Changing a minibinder against a ribonuclease P protein

A phenylalanine in a helix marks this site on the ribonuclease P protein component from the Parcubacteria group, with arginines, lysines and a strand of valines nearby. The starting binder was a three-helix protein of 76 residues. All structures and changes in binding described here were computed, and none was measured.

Target sequence: MLKKTERLNRAAFSTYFASGKRTHGTYLTIITAPAETLLSSVVVGKKVSKKAPTRNSIKRRIYAQLETLAKKVGYTGVVIIIAKPDTAKLSRKDFQKAIEGELGRVIN

Starting binder sequence: MTEEQKENLETLFDASWEFGEEYIEIFKKKHGLTEDEVDKIFRKKFQEIVAEFEDLGPEDYKEIFEEMGNLYEALA

Modelled complex:
Amino acid sequence: MLKKTERLNRAAFSTYFASGKRTHGTYLTIITAPAETLLSSVVVGKKVSKKAPTRNSIKRRIYAQLETLAKKVGYTGVVIIIAKPDTAKLSRKDFQKAIEGELGRVIN
Amino acid sequence: MTEEQKENLETLFDASWEFGEEYIEIFKKKHGLTEDEVDKIFRKKFQEIVAEFEDLGPEDYKEIFEEMGNLYEALA
């Protein structure tokens, strides 16, 4: 059953941040590693927005798009998603398309 | 330092902050500081930790991250 995404804890984050495979895009850097379930973390830093509610909104949207795509293809693994500053410049519609495209490069 | 190393360190700081946010709020209230003042304090401490590492390999990021987390807990 691969329907839900579990969040990485602190120890797991540091391990996979150090050792995972990096894929670089315009809006995201995505770090992946093998795992039996979907384990994820989304990092949206202050360079993206100084406003915590805005950062949390971006984070929630990325998690939702990851979950949708991972369920569609039956993906398992560690996925750390790092938002680059330019993500804040996207409209909501352009955001959805850009994130879907970049996630699709690694979640397949 | 390469541009990728700078980006990794910035991400590492941001992630450490998110995981340590509960402790950081305690520190902030304890000292009557604004969010910006707390950010400057912990960014300086982060830079001091990073300065102890001559080359930044993958295991160094893990150690730096763990030291920041421990610092948040200690100062809370």

1. The first mutant combined Glu18Gln and Gly57Thr. In the binder's first helix, Glu18 had formed a salt bridge with target Lys59, while Gly57, in a loop, made no lasting contact. Our model estimated that the pair boosted binding, and both were kept. Gln18 hydrogen-bonded to the backbone of target Val42 and Val44 and lay against Val43 and Lys59. Binder Ala15 also gained target Val43, and binder Trp17 reached target Lys46. An amide can both donate and accept hydrogen bonds, which probably suited the strand edge, although Thr57 may have helped without touching the target.

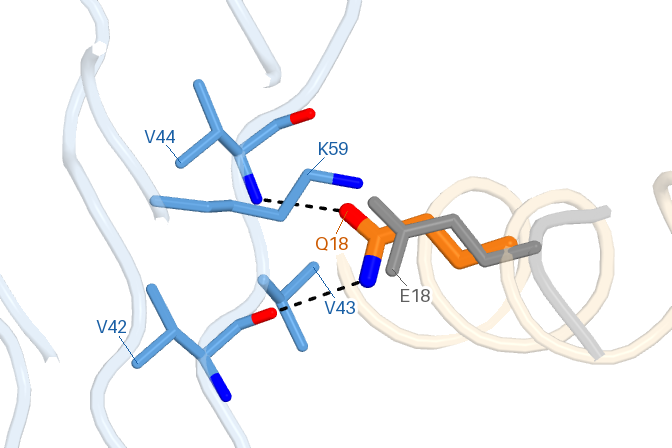
Glu18Gln beside target Val42, Val43, Val44 and Lys59, with the old side chain gray, the new one orange and target residues blue. These views use one predicted model apiece and draw its polar contacts as dashes; the text goes by what most predictions agree on, which may be fewer bonds.

2. Asp14Val, Phe19Asn and Pro58Leu replaced residues that had touched, respectively, target Gly45, the Asn9–Arg10–Phe13 patch and Ala18. Introduced into the binder, they gave a predicted affinity that was severely compromised. Val14 added target Val43 and Leu58 kept Ala18, but Asn19 retained only Arg10. New salt bridges elsewhere apparently could not offset the losses, which included the aromatic ring against target Phe13.

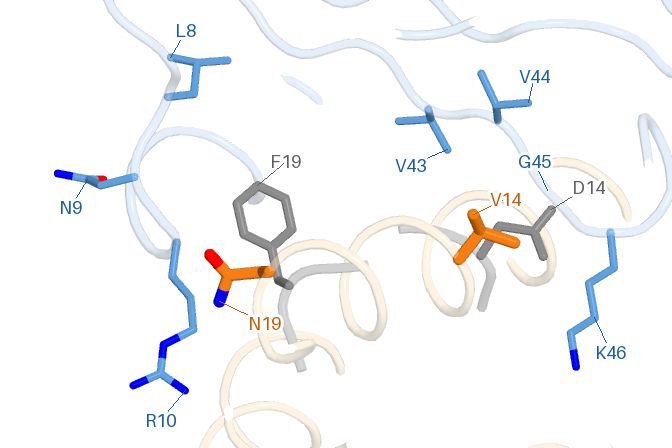
Phe19Asn and Asp14Val near target Asn9, Arg10, Val43 and Gly45.

3. This mutant carried Glu52Gln, Lys62Ile and Gly69Thr. Glu52 had no steady partner, while in the third helix Lys62 rested on target Ser14 and Gly69 grazed Arg10. The short version: likely better binding, making this the best design so far. Ile62 covered target Ser14, Thr15 and Ala18, Thr69 packed against and hydrogen-bonded to Arg10, and Gln52 stayed clear. A branched hydrocarbon plausibly fitted those small helical residues better than lysine had, though no change was tested alone.

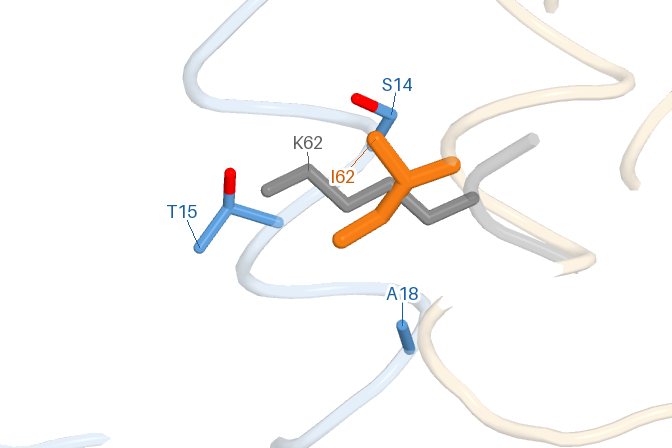
Lys62Ile beside target Ser14, Thr15 and Ala18.

4. Phe19Tyr, Asp39Leu and Phe65Tyr came next. Phe19 and Phe65 had both contacted target Arg10 and Phe13, and Asp39, in the second helix, had paired with Lys46. The modelled interface after these changes was plausibly less stable, and the mutant was set aside. Tyr19 touched only target Arg10, Leu39 met Lys46 without a complementary charge, and Tyr65 kept its predecessor's contacts. The lost salt bridge or the thinner packing could have been responsible.

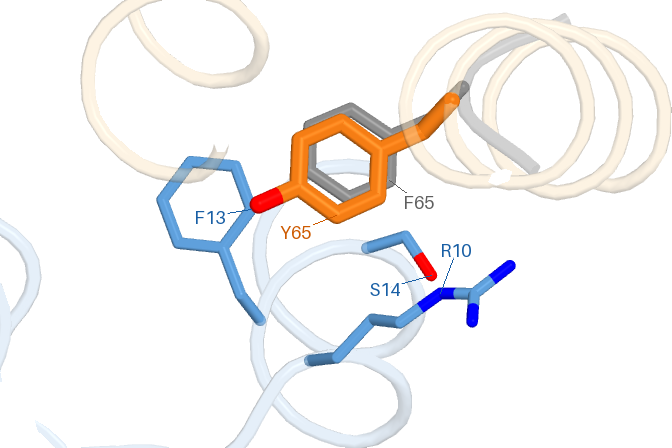
Phe65Tyr beside target Arg10, Phe13 and Ser14.

5. Leu12Ala, Asp14Thr and Ala15Arg all fell in the first helix, where the original residues had touched target Phe17, Gly45, and Phe13 with Val43, respectively. The changes were predicted to hurt binding badly. The binder could not be placed on the target with confidence, so its contacts were unknown. A long, charged arginine may have been unable to fit where alanine had met hydrophobic side chains.

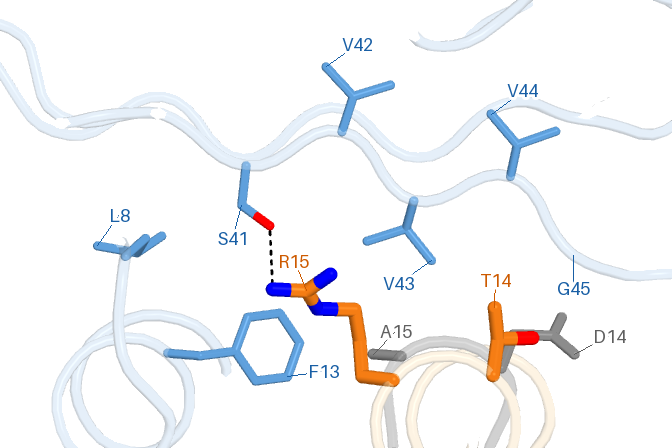
Ala15Arg and Asp14Thr near target Phe13, Val43 and Gly45.

6. Asp39Thr, Ile62Met and Phe65Val altered the salt bridge to target Lys46 and the packing along the target helix from Arg10 to Ala18. Once they were made, the computed interaction was greatly undermined. Thr39 still hydrogen-bonded to target Lys46, but Met62 held only Ser14 and Val65 only Arg10. The third helix covered less of the target, a likely source of the loss.

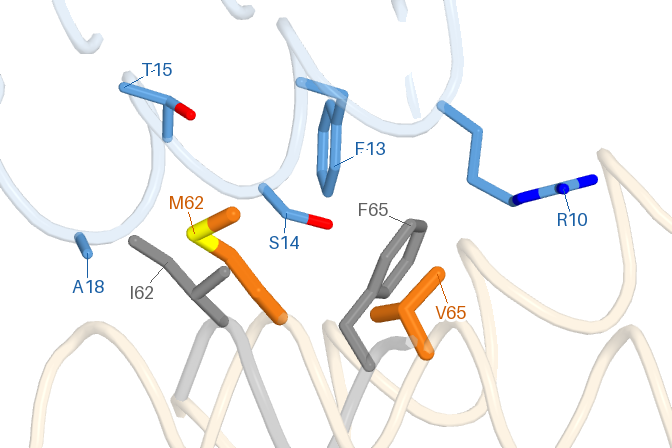
Ile62Met and Phe65Val beside target Arg10, Phe13, Ser14, Thr15 and Ala18.

7. Trp17Gln, Phe19Ser and Tyr61Pro replaced rings that had lain on target Lys46, the Phe13 patch and Phe17, respectively. Our model estimated that they sharply diminished binding. Gln17 and Ser19 only brushed target Lys46 and Arg10, and Pro61 had no lasting contact. Much packing surface had gone, and proline, which lacks a backbone amide hydrogen, may also have disturbed the third helix.

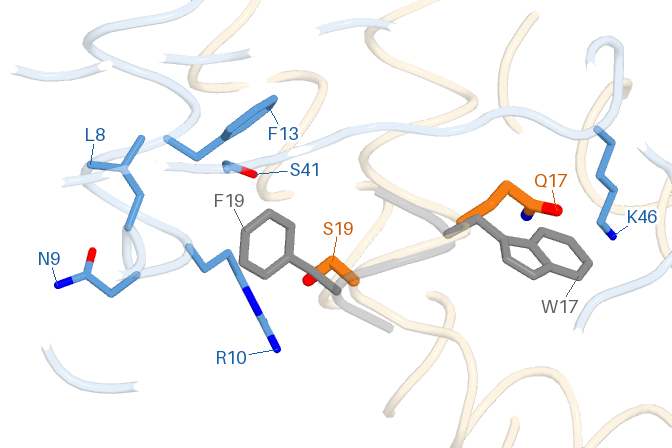
Phe19Ser and Trp17Gln near target Asn9, Arg10, Phe13 and Lys46.

8. This mutant combined Glu4Asp, Phe19Trp and Tyr61Arg. Glu4 had skimmed target Arg22, Phe19 had sat on the Phe13 patch, and Tyr61 on Phe17. The resulting affinity was predicted to be heavily compromised. Asp4 made no steady contact, Trp19 kept the old partners, and Arg61 hydrogen-bonded to the backbone of target Ala18. Binder positions 8, 11 and 61 all lost target Phe17, suggesting that uncovering this ring was costly.

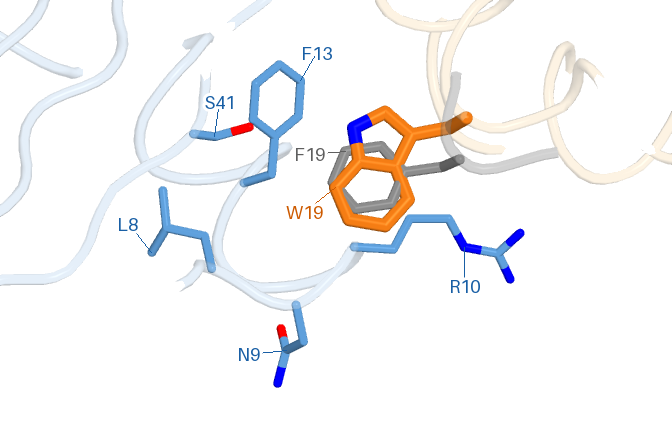
Phe19Trp beside target Leu8, Asn9, Arg10, Phe13 and Ser41.

9. Asn8Met, Thr11Met and Thr69Lys followed. Asn8 and Thr69 had hydrogen-bonded to target Arg22 and Arg10, respectively, and Thr11 had packed against Phe17 and Ile82. In brief, the prediction was likely worse binding. Both methionines touched target Phe17, and Met11 added Thr29, but the hydrogen bonds to the arginines disappeared. Lys69 also brought a positive charge against target Arg10, which was probably unfavorable.

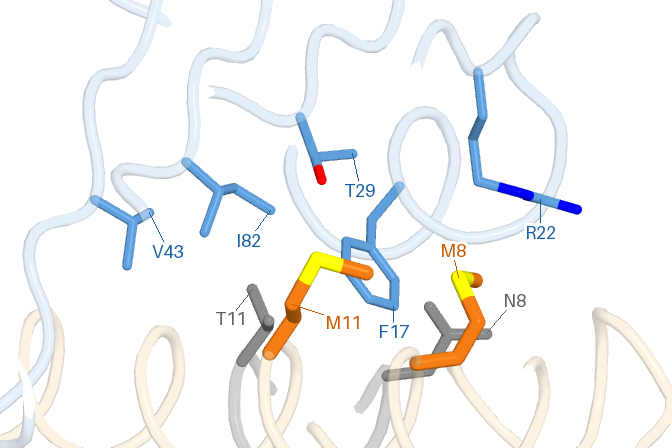
Thr11Met and Asn8Met near target Phe17, Arg22, Thr29 and Ile82.

10. Ala15Val, Glu21Gln and Phe65Leu were made together. Ala15 had met target Phe13 and Val43, Glu21 had grazed Arg55, and Phe65 had spanned Arg10, Phe13 and Ser14. The predicted interface was much less stable. Val15 kept its partners, Gln21 had none, and Leu65 no longer reached target Phe13. Leucine may have been a poor substitute for a flat ring, and valine may have crowded a tight space.

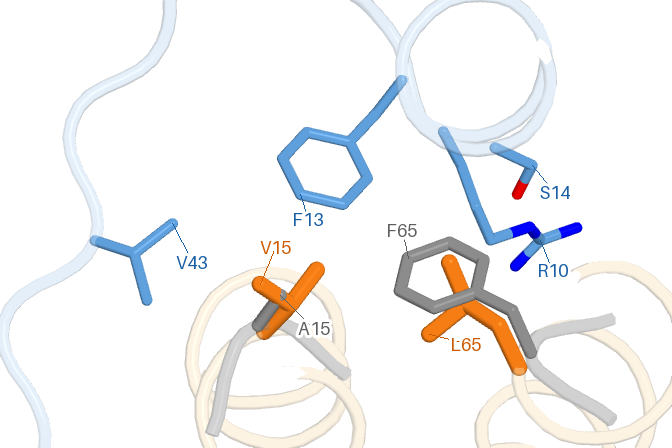
Phe65Leu and Ala15Val beside target Arg10, Phe13, Ser14 and Val43.

11. Glu10Ser and Glu35Lys replaced acids that had contacted target Lys47 and Lys46, and Phe65Pro replaced a ring lying on target Phe13. These changes hurt computed binding severely. No reliable arrangement of the complex emerged, so any explanation was tentative. Charge repulsion at target Lys46 and a proline within the binder's third helix were both reasonable suspects.

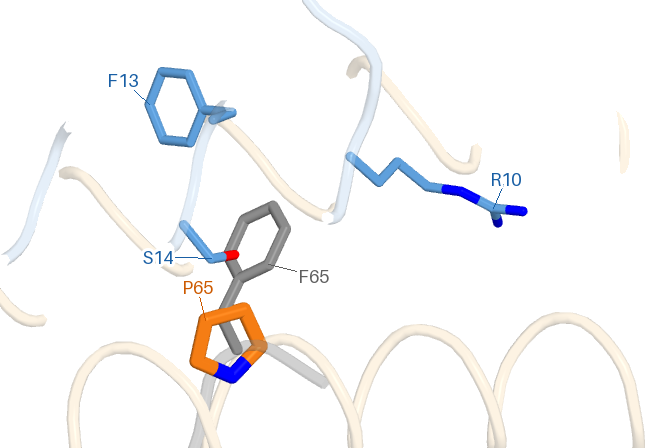
Phe65Pro near target Arg10, Phe13 and Ser14.

12. Gln18Asn, Pro58Lys and Tyr61Trp changed residues that had engaged the target's Val42–Val44 backbone, Ala18 and Phe17, respectively. With these in place, the modelled interaction was undermined. Lys58 kept target Ala18 and Trp61 touched both Phe17 and Ala18, but Asn18 hydrogen-bonded only to Lys59. One methylene shorter than glutamine, it apparently could not reach the strand.

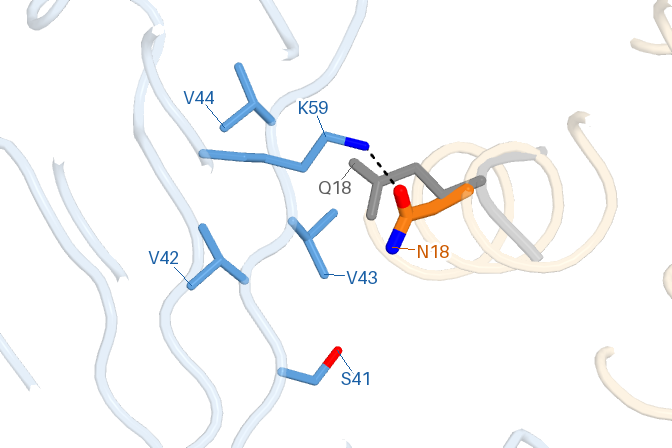
Gln18Asn beside target Val42, Val43, Val44 and Lys59.

13. This mutant carried Glu10Asp, Ala15Asp and Phe19Trp, at positions that had touched target Lys47, Phe13 with Val43, and the Asn9–Arg10–Phe13 patch. Our model estimated that binding was greatly diminished. Asp10 formed a salt bridge with target Lys47, but Trp19 kept only Arg10, and Asp15 lay against Phe13 and Val43. Placing a carboxylate among hydrophobic groups probably carried a large penalty for lost water.

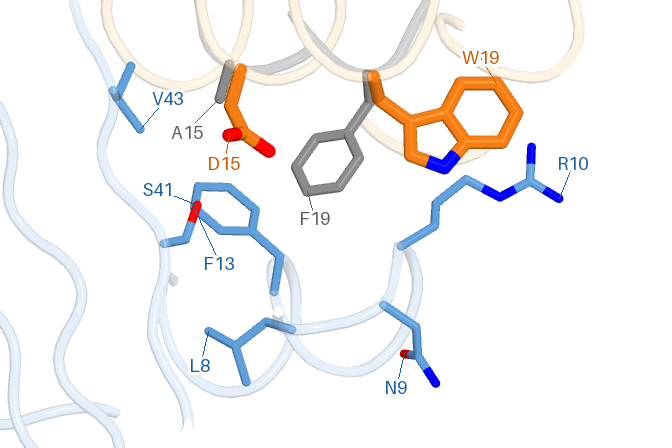
Phe19Trp and Ala15Asp near target Arg10, Phe13 and Val43.

14. Phe19Tyr was combined with Leu56Phe and Glu63Lys. Phe19 had packed on target Asn9, Arg10 and Phe13, whereas Leu56 and Glu63 had no regular partners. Introduced into the binder, the changes gave an improved predicted affinity, and this became the best design so far. Tyr19 kept the packing and added hydrogen bonds to target Ser41 and the Leu8 backbone, while binder Glu73 paired with target Arg10. Phe56 and Lys63 remained off the interface. The tyrosine hydroxyl plausibly helped, but it had made neither bond in mutant 4, so its value seemed to depend on the accompanying changes.

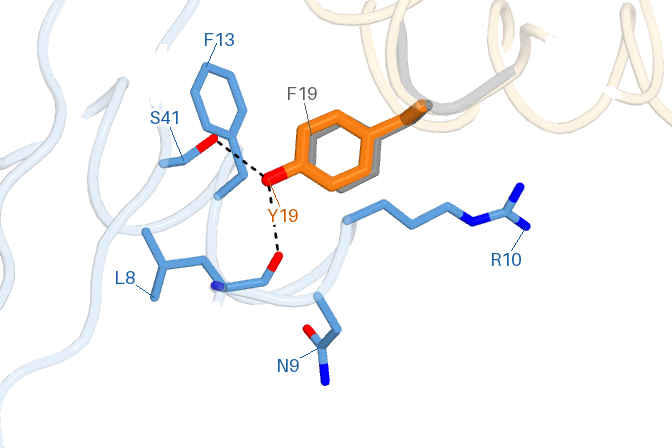
Phe19Tyr beside target Leu8, Asn9, Arg10, Phe13 and Ser41.

15. Tyr19Asp, Phe65Ile and Glu73Met altered residues around target Arg10, which Tyr19 and Phe65 had packed against and Glu73 had bound through its charge. The prediction, in short, was likely far worse binding. Asp19 formed a salt bridge with target Arg10 but lost the tyrosine's other contacts, Ile65 lost Ser14, and Met73 had no steady partner. A charge pair apparently could not replace the aromatic packing and hydrogen bonds.

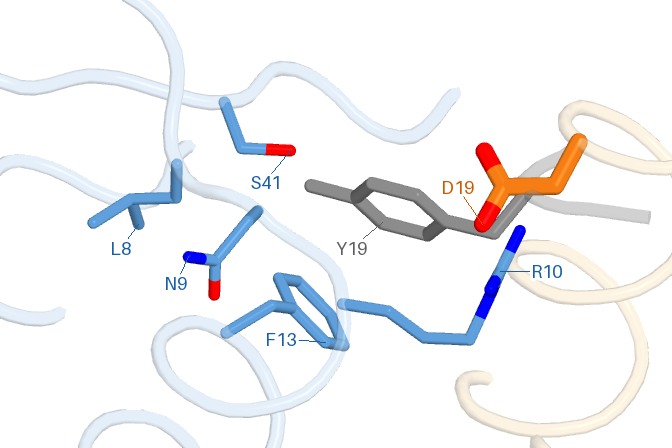
Tyr19Asp beside target Leu8, Asn9, Arg10, Phe13 and Ser41.

16. Asp14Gln, Ala15Phe and Arg43Met replaced residues that had touched target Gly45, Phe13 with Val43, and, faintly, Lys46. Afterward the modelled interface was plausibly far less stable. Gln14 and Phe15 kept the same partners, and Met43 had none. However, binder Gln18 lost target Val43, Tyr19 lost Ser41, and Ile62 lost Ala18, as though the bulk at position 15 had wedged the surfaces apart.

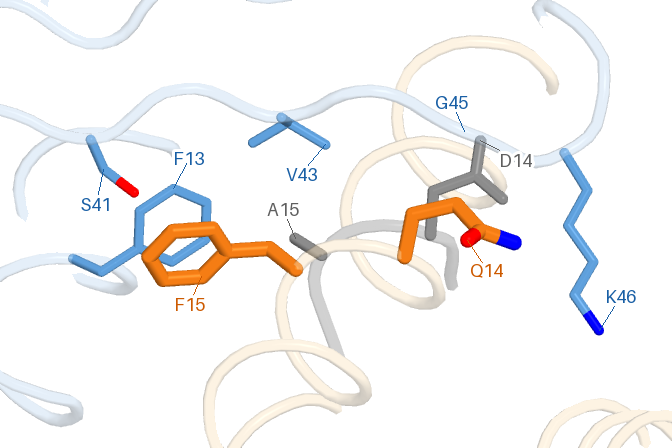
Ala15Phe and Asp14Gln near target Phe13, Ser41, Val43 and Gly45.

17. Asn8Thr, Asp14Ser and Tyr19Met changed the residues facing target Phe17 and Arg22, Gly45, and the patch around Phe13 and Ser41. They were predicted to hurt binding considerably. Thr8 kept target Phe17 but lost Arg22, Ser14 only skimmed Val43, Gly45 and Lys46, and Met19 touched just Arg10 and Phe13. The missing hydrogen bonds from binder positions 8 and 19 probably contributed.

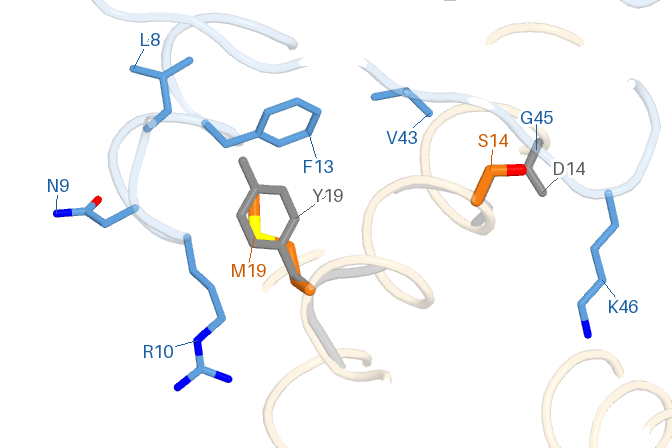
Tyr19Met and Asp14Ser near target Leu8, Arg10, Phe13 and Gly45.

The best design overall was mutant 14, which carried Glu18Gln, Phe19Tyr, Glu52Gln, Leu56Phe, Gly57Thr, Lys62Ile, Glu63Lys and Gly69Thr. Its interface was modelled with confidence, and its predicted binding was far better than that of the starting binder.

Final binder sequence: MTEEQKENLETLFDASWQYGEEYIEIFKKKHGLTEDEVDKIFRKKFQEIVAQFEDFTPEDYIKIFEEMTNLYEALA

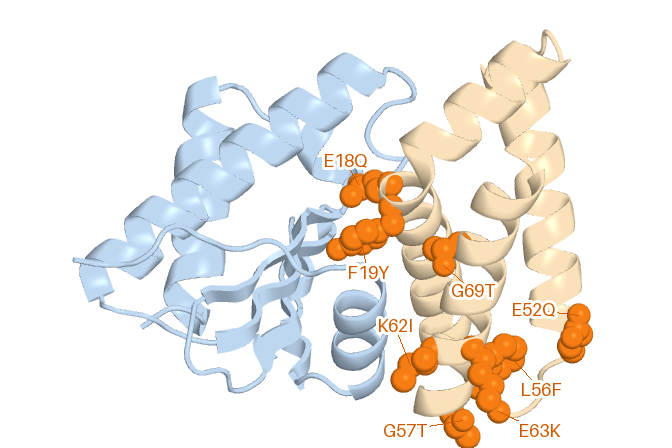
The final complex, with the target pale blue, the binder pale orange and the side chains that differ from the start as orange spheres.

Because changes were always grouped, the preferences at single positions remained inferences. The predictions favored enclosing target Phe13 with a small alanine at binder position 15, phenylalanine at 65, and tyrosine at 19, where its hydroxyl could reach target Leu8 and Ser41. They favored glutamine at 18 for the target's strand backbone, isoleucine at 62 for its helix, and continued cover of target Phe17 by Asn8, Thr11 and Leu12. Around this core, the preferred binder offered Glu35 and Asp39 to target Lys46, and Thr69, Asn70 and Glu73 to target Arg10.

The predictions disfavored larger or charged residues at binder position 15, the loss of a ring at 19 or 65, and replacement of Asp14 or Tyr61. Prolines introduced into the third helix and lysines facing the target's basic residues also appeared only in poorer mutants, and extra salt bridges at the rim did not make up for a disrupted core.